Biochemist: The target is CheD, a probable chemoreceptor glutamine deamidase from Cytophagales: MEIVTNKHFLYPSGLYASKKPTLVTTILGSCVAVCLYDSLNKFGGINHYMLSYWDGTGMPTPKWGDHAIRKLLENMLGMGAEKKYMQAKIFGGSCRRGSSDVFNIGSNNILVAETCLAKLQIPIVARHTGGSIPRKLIYHTNTGSVDVYNLLSTTTDPE

The starting binder is a nanobody, numbered sequentially rather than by an antibody scheme: QVQLVESGGGLVQAGASLRLSCAASGSSLNSKNANMGWYRQAPGKQRELVAAIANVADKTNYADSVKGRFTISRDRAKNMVYLQMNSLKPEDTAVYYCNFQVITSRGIPSSWGQGTQVTVSS

The predicted pose of the binder on its target:
């Protein structure tokens, strides 16, 4: 079994997909990451979006969930992925304690993932979403595995 | 820019049902980042969430105290949101407010209706 030596830190608004086995690290508060994995071709990609649907201001970049999900899929298909073997996992979307809003940035980011992936007919096979504590992920692009670590609030939520 | 008008409140006995209606008008009602909801405020208490419905997929959320008894729904063609309240209890007595929110990069601006009184007697 090969040791994965390629590492990538994924910042907000980022996208990453590669056929090279990679450990992708990202940190999520109210943001959501969608991890896509082609179970036949054994490679994956991941995004990190900040807001749900593009609101018509500025450029439609991967900071917007609807664009980020569509663009990640397009990139993987262009690299030889086949949609019928695609699986999704979703992570993040926390909301700080004390918020009175039921639908907030975090929950809205979760909802766009669920809605967009359903329309694309890509199954969500795992999720670790919501709550009040930020997360660190390590996504293993060659296996589709995701390690999730809860971050303590004293130093781990820069927002 | 969004106006909300509640109706359907009244005085009922414990165990009865009521249906509240909220008529919405204005711009941005169909934004995919928007939601509508019902909040309530009893005398001397803070305003609290009762139920909310997101524009995307009509995703609903309920306060624990009303789960299984209350149902939020909407009619998109009429810009109406409804709250069906079954098995009413005296602790449900409050002014009920309709709410509209849009989640943006700069915050969550909100619009409120005038409120409608619901009184549940034992």
């Amino acid at each position: 079994m090969e040791i994965v030596t390629n590492k990538h830190f994924l910042y907000p608004s980022g996208l990453y997909a590669s056929k090279k086995p990679t450990l992708v690290t990202t940190i999520l508060g109210s943001c959501v990451a969608v991890c896509l994995y082609d179970s036949l071709n054994k490679f994956g990609g991941i995004n990190h979006y900040m807001l749900s649907y593009w609101d018509g201001t500025g450029m439609p970049t991967p900071k917007w969930g609807d664009h980020a999900i569509r663009k990640l899929l397009e990139n993987m298909l262009g690299m030889g992925a086949e949609k019928k073997y695609m699986q999704a996992k979703i992570f993040g979307g926390s909301c700080r304690r004390g918020s009175s809003d039921v639908f907030n940035i975090g929950s809205n980011n979760i909802l766009v993932a669920e809605t967009c992936l359903a329309k694309l007919q890509i199954p969500i096979v795992a999720r670790h979403t919501g709550g009040s504590i930020p997360r660190k992920l390590i996504y293993h692009t060659n296996t589709g595995s995701v390690d999730v670590y809860n971050l303590l609030s004293t130093t781990t939520d820069p927002e | 820019q969004v106006q909300l008008v509640e109706s359907g409140g009244g005085l009922v006995q414990a165990g009865a049902s009521l249906r509240l209606s909220c008529a919405a008008s204005g711009s941005s009602l169909n934004s995919k980042n928007a939601n509508m909801g019902w909040y309530r405020q009893a005398p001397g208490k803070q305003r609290e969430l009762v139920a909310a419905i997101a524009n995307v997929a009509d995703k609903t959320n309920y306060a624990d105290s009303v789960k299984g008894r209350f149902t939020i729904s909407r009619d998109r063609a009429k810009n109406m949101v409804y709250l069906q309240m079954n098995s009413l209890k005296p602790e449900d007595t409050a002014v009920y407010y309709c709410n509209f929110q849009v989640i943006t990069s700069r915050g969550i601006p909100s619009s409120w209706g005038q409120g409608t009184q619901v009184t549940v007697s034992s």

Where do they meet?

Structural biologist: Around target loop residues Tyr53, Val102, Phe103 and Asn104, and helical Ile105, Asn108 and Leu111. The nanobody uses all three binding loops, CDR1 to CDR3. Every structure and binding outcome here is computed, not measured.

Biochemist: Would ordering A52Q+A54M+K59R give me a better binder?

Structural biologist: All three CDR2 residues start against target Phe103, with Lys59 also on Leu111. The prediction is an equivalent binder, so the starting design remains the current lead. Met54 and Arg59 meet target Leu111, and Arg59 forms a salt bridge with Glu114. Lost contacts with target Val102 and Asn108 may offset that.

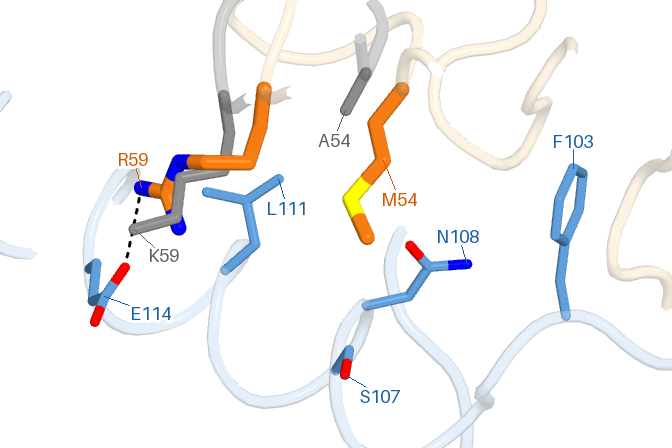
A54M and K59R near target Phe103, Leu111 and Glu114, with old side chains gray, new ones orange and target residues blue. Each close-up shows one of several predicted models, with close polar atoms joined by dashes; the discussion ignores those that don't recur across predictions.

Biochemist: Where does S28R+S31N+A54M stand?

Structural biologist: Neither CDR1 serine steadily touches the target, while Ala54 rests on its Phe103. The variant is predicted to come out ahead and becomes the current lead. Arg28 and Asn31 make no lasting contact, but Met54 spans target Phe103 and Leu111. A long, flexible hydrophobic chain plausibly suits that greasy patch, though this round cannot separate the changes.

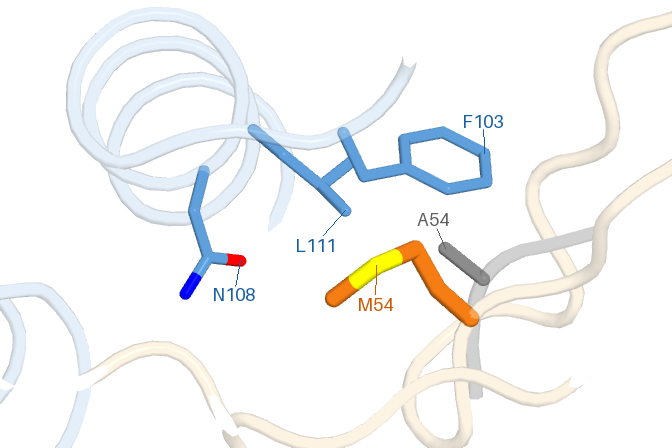
A54M beside target Phe103, Asn108 and Leu111.

Biochemist: Does N33S+N35S+A52T weaken the hold?

Structural biologist: In CDR1, Asn33 hydrogen-bonds to the target's Tyr53 backbone and Asn108. Nanobody Asn35 and Ala52 touch target Phe103. The predicted hold is greatly reduced, and no reliable binding arrangement emerges. Serine may be too short to bridge as Asn33 does, but any of the three could be responsible.

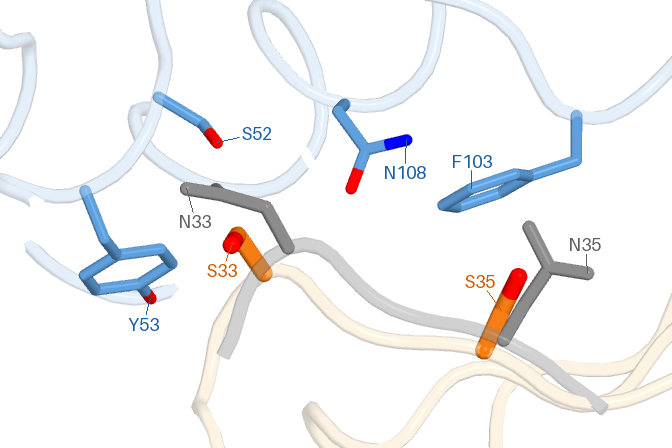
N33S and N35S with target Tyr53, Phe103 and Asn108.

Biochemist: What is the expected outcome of M54S+D58G+I103L?

Structural biologist: Met54 covers target Phe103 and Leu111, and Asp58 has no regular partner. The nanobody's Ile103, in CDR3, nestles among target Phe103, Asn104, Ile105 and Asn108. Expect much poorer binding. The complex is too uncertain to read, though shrinking one hydrophobic contact while reshaping another could be costly.

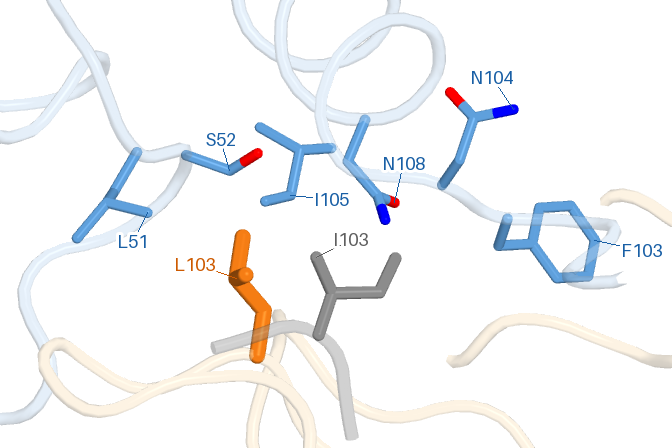
I103L among target Phe103, Asn104, Ile105 and Asn108.

Biochemist: Would N35T alone give me a better binder?

Structural biologist: Asn35 lies against the ring of target Phe103. The prediction is a far worse binder, with no trustworthy placement on the target. Threonine branches right beside the backbone and lacks asparagine's flat amide, so its shape may be the problem.

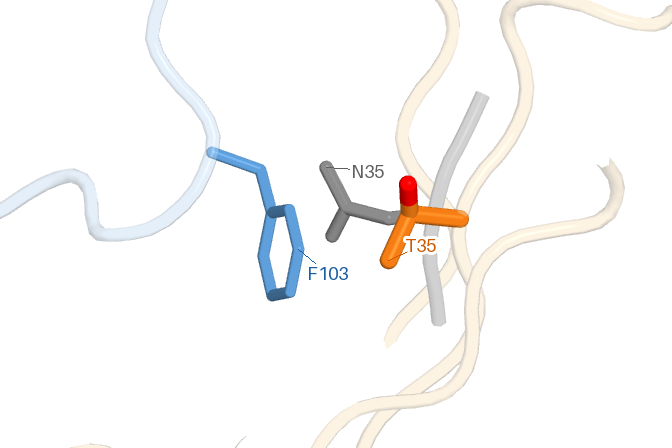
N35T next to target Phe103.

Biochemist: How does I53L+N61G+I108L compare with the current lead?

Structural biologist: In CDR2, Ile53 grazes target Phe103, and Asn61 contacts both Val102 and Phe103. In CDR3, Ile108 meets target Asp101 and Asn104. The variant falls behind in the prediction. Leu53 has no steady contact, Gly61 only brushes target Phe103, and Leu108 shifts to target Ile105. Nanobody Asn33 also loses its bond to target Asn108. Thinner coverage of the target's Phe103 loop may explain the decline.

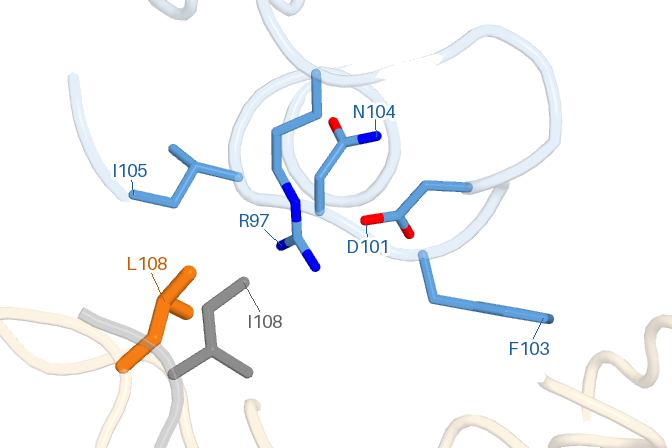
I108L near target Asp101, Asn104 and Ile105.

Biochemist: Does A52Q by itself loosen the grip?

Structural biologist: Ala52 offers target Phe103 just a methyl group. Yes, the modelled grip is weaker. Gln52 keeps that contact and even adds a hydrogen bond to the Phe103 backbone, so the contacts don't explain the loss. An extra hydrogen bond is no guarantee of improvement.

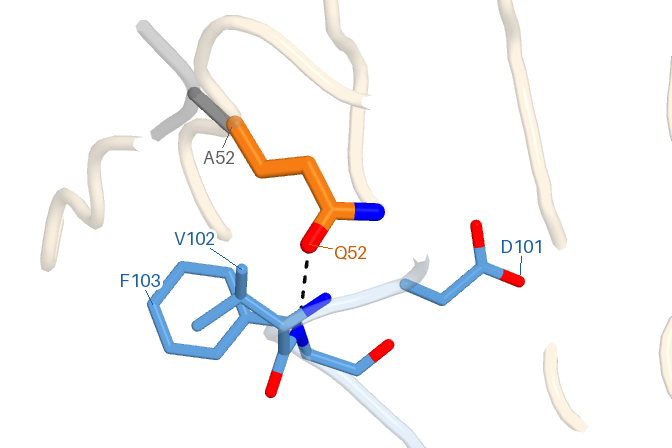
A52Q beside target Asp101, Val102 and Phe103.

Biochemist: What should I expect from N61F+I103Y+I108L?

Structural biologist: Nanobody Asn61, Ile103 and Ile108 together line the target stretch from Asp101 to Asn108. Predicted binding drops sharply, leaving no dependable model of the complex. Two new aromatic rings might crowd this surface, although neither is tested separately.

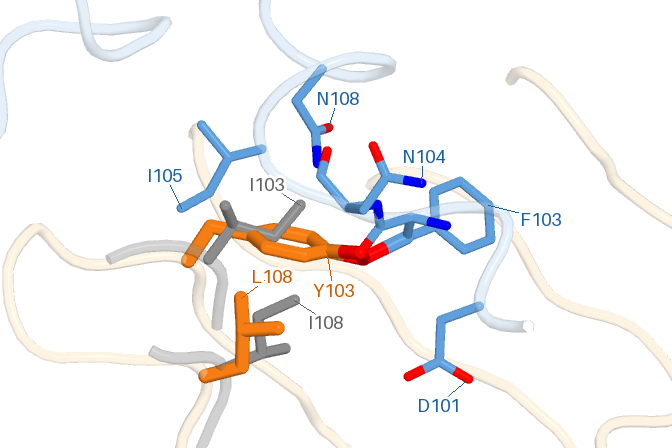
I103Y and I108L near target Phe103, Asn104, Ile105 and Asn108.

Biochemist: Would ordering A52F+V56Y+S105T get me a better binder?

Structural biologist: Ala52 touches target Phe103, Val56 in CDR2 touches target Tyr53, and Ser105 in CDR3 touches target Leu51. The computed result is an equivalent binder, so the current lead stays. Phe52 adds target Val102, Tyr56 hydrogen-bonds to target Tyr53 and reaches Thr115, and Thr105 keeps its predecessor's partner. Losses elsewhere, including nanobody Asn33's bond to target Asn108, may cancel the gains.

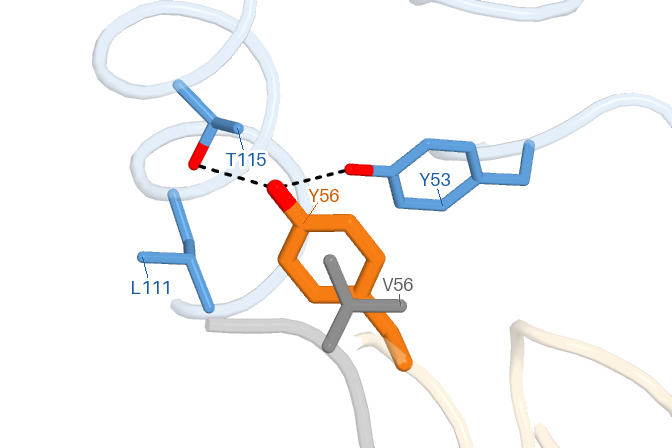
V56Y with target Tyr53, Leu111 and Thr115.

Biochemist: Where does N35F stand?

Structural biologist: Asn35's partner is still target Phe103. The variant is predicted to be level with the current lead and is not kept. Phe35 covers target Val102 as well as Phe103, but contacts with target Leu111, Leu51 and Asn104 are lost elsewhere. Like asparagine and unlike threonine, phenylalanine carries a flat group on an unbranched stem, which may be why it fits.

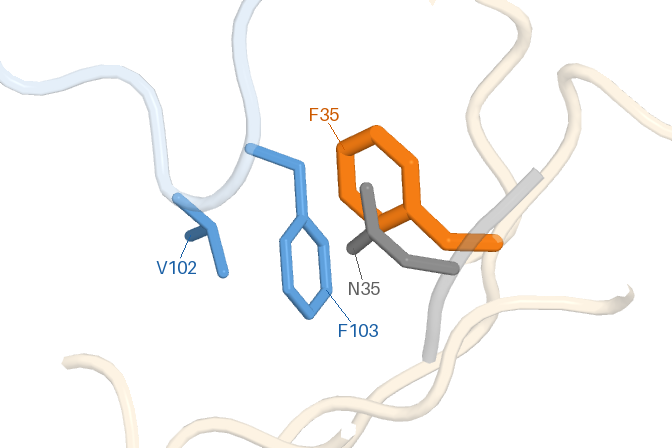
N35F beside target Val102 and Phe103.

Biochemist: Does K59R alone reduce the hold?

Structural biologist: Lys59 lies along target Phe103 and Leu111. Yes, the predicted hold is reduced. Arg59 keeps both the positive charge and the same partners, so the contacts offer no clear reason.

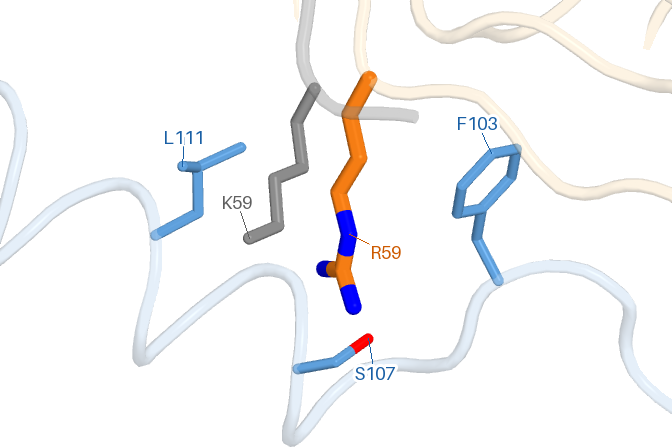
K59R near target Phe103, Ser107 and Leu111.

Biochemist: What is the likely outcome of N33P?

Structural biologist: Asn33 sits against target Tyr53 and links its backbone to Asn108 through hydrogen bonds. Binding is expected to be greatly diminished, and no convincing complex appears. Proline cannot make those side-chain bonds and restricts the backbone, so it may both remove an anchor and distort CDR1.

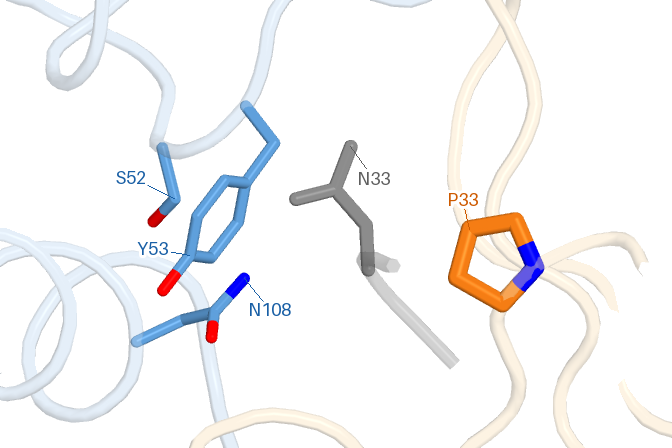
N33P laid onto the earlier design's pose, with target Ser52, Tyr53 and Asn108.

Biochemist: Would N35F+A52Q+K59R give me a better binder?

Structural biologist: Asn35, Ala52 and Lys59 all border target Phe103, and Lys59 also reaches Leu111. Yes, the prediction is a better binder, and it becomes the current lead. Singly, these changes are neutral or harmful, so the benefit comes from combining them. They keep the same partners, which leaves the cause unclear, but three larger side chains may fit around the target's ring better as a set.

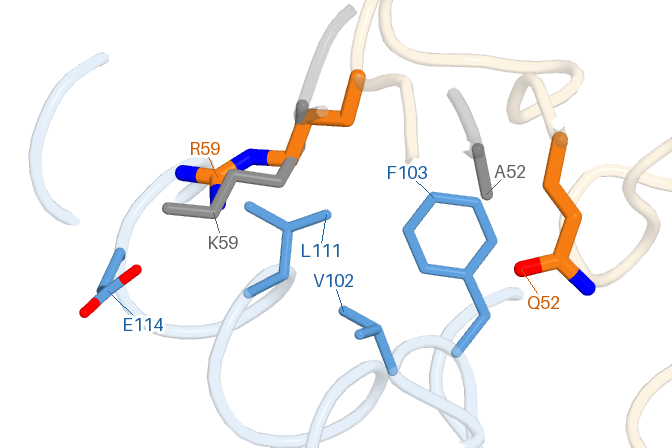
K59R and A52Q near target Val102, Phe103, Leu111 and Glu114.

Biochemist: How does M54G+A57P+R59K compare with that?

Structural biologist: Met54 and Arg59 both contact target Phe103 and Leu111, while Ala57 in CDR2 just skims Leu111. The variant is predicted to trail. Pro57 settles against target Leu111 and Lys59 keeps both partners, but Gly54 hardly reaches Phe103. Losing methionine's bulk is a plausible cause, though it isn't isolated.

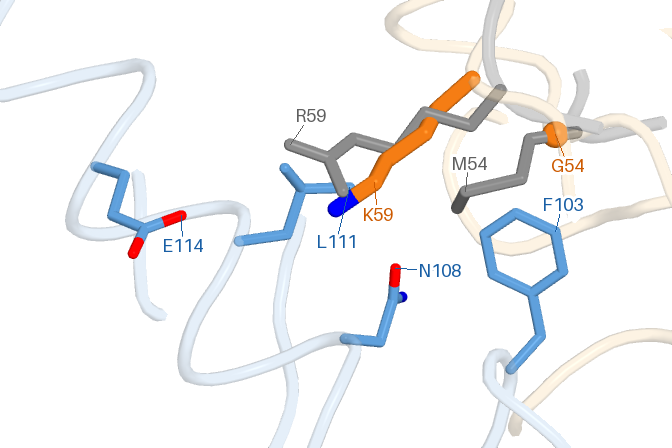
R59K and M54G with target Phe103, Leu111 and Glu114.

Biochemist: Does Q52A+M54A+S105G weaken the hold?

Structural biologist: Gln52 and Met54 flank target Phe103, Met54 also covers Leu111, and nanobody Ser105 lightly touches target Leu51. Yes, the computed hold is weaker. Ala52 stays on target Phe103 and Gly105 still grazes Leu51, but Ala54 retains only a faint contact with Leu111. Nanobody Arg59 gains a salt bridge to target Glu114, which apparently cannot make up for the smaller side chains.

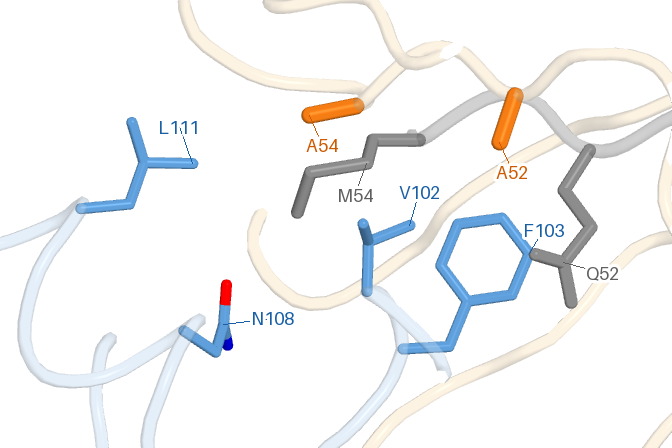
M54A and Q52A near target Val102, Phe103 and Leu111.

Biochemist: What do you expect from L29V?

Structural biologist: Leu29 is in CDR1 and has no persistent contact with the target. Predicted binding improves, making this the current lead. Val29 has none either, so contacts cannot account for it. The smaller, branched side chain might help position the loop that carries Asn33.

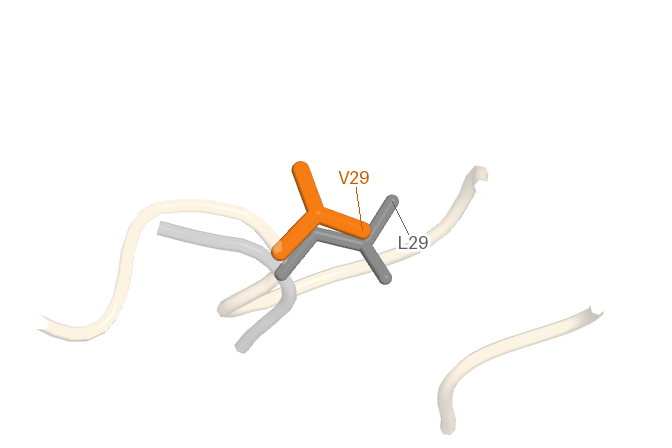
L29V, with no target residue close enough to be drawn.

Biochemist: Would ordering Q52A+M54A+R59K give me a better binder?

Structural biologist: Gln52, Met54 and Arg59 surround target Phe103, and the latter two also meet Leu111. No, restoring their starting residues gives a far worse binder in the prediction. All three still touch target Phe103, but Ala54 no longer reaches Leu111. That modest difference hardly explains so large a drop, though it fits the idea that these residues work as a group with nanobody Phe35.

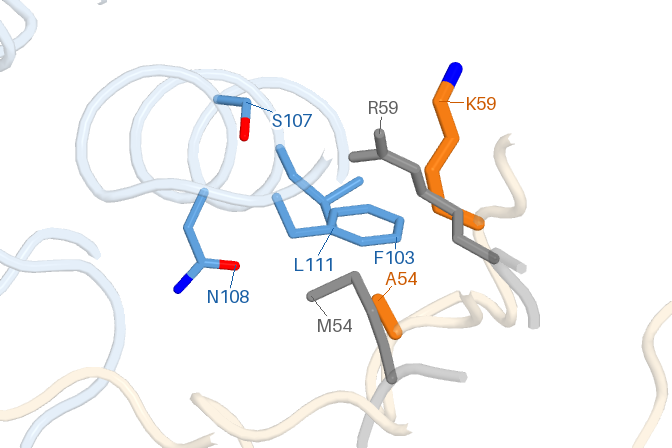
R59K and M54A beside target Phe103, Asn108 and Leu111.

Biochemist: Which design is best overall?

Structural biologist: The one carrying S28R+L29V+S31N+N35F+A52Q+A54M+K59R. It is predicted to bind far better than the start, with moderate confidence in the modelled interface.

Its sequence is: QVQLVESGGGLVQAGASLRLSCAASGSRVNNKNAFMGWYRQAPGKQRELVAQIMNVADRTNYADSVKGRFTISRDRAKNMVYLQMNSLKPEDTAVYYCNFQVITSRGIPSSWGQGTQVTVSS

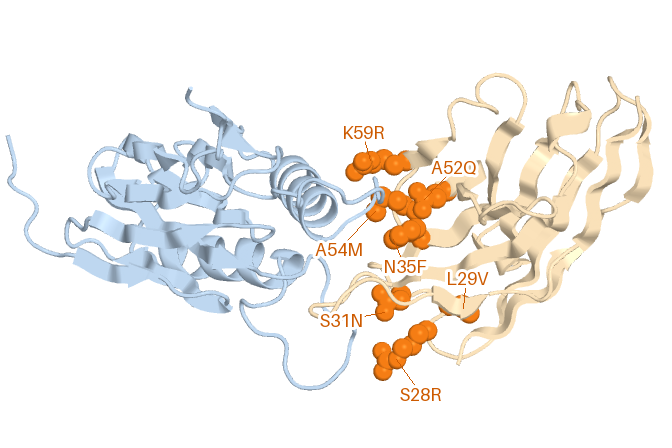
The whole final complex, with the target pale blue, the nanobody pale orange and side chains that differ from the start as orange spheres.

Biochemist: So what does this target want from a binder?

Structural biologist: The predictions favor enclosing its Phe103 and Leu111 with substantial side chains. On the nanobody, that means aromatic Phe35, long polar Gln52 and Arg59, and hydrophobic Met54. Phe35, Gln52 and Arg59 help as a set, and every variant that shrinks Met54 does worse, though always alongside other changes.

They also favor keeping the Asn33 amide between the target's Tyr53 backbone and Asn108, with nanobody Lys32 and Val56 against that tyrosine. The best design retains Asn61 on target Val102, and branched hydrophobic Ile103 and Ile108 around target Asn104. Away from the contacts, valine is preferred to leucine at nanobody position 29.

They argue against proline at nanobody position 33, threonine at 35, and introducing Gln52 or Arg59 alone. Combinations that replace nanobody Asn61 or either CDR3 isoleucine also fare poorly. On this surface, how neighboring side chains fit together appears to matter more than an added hydrogen bond or salt bridge.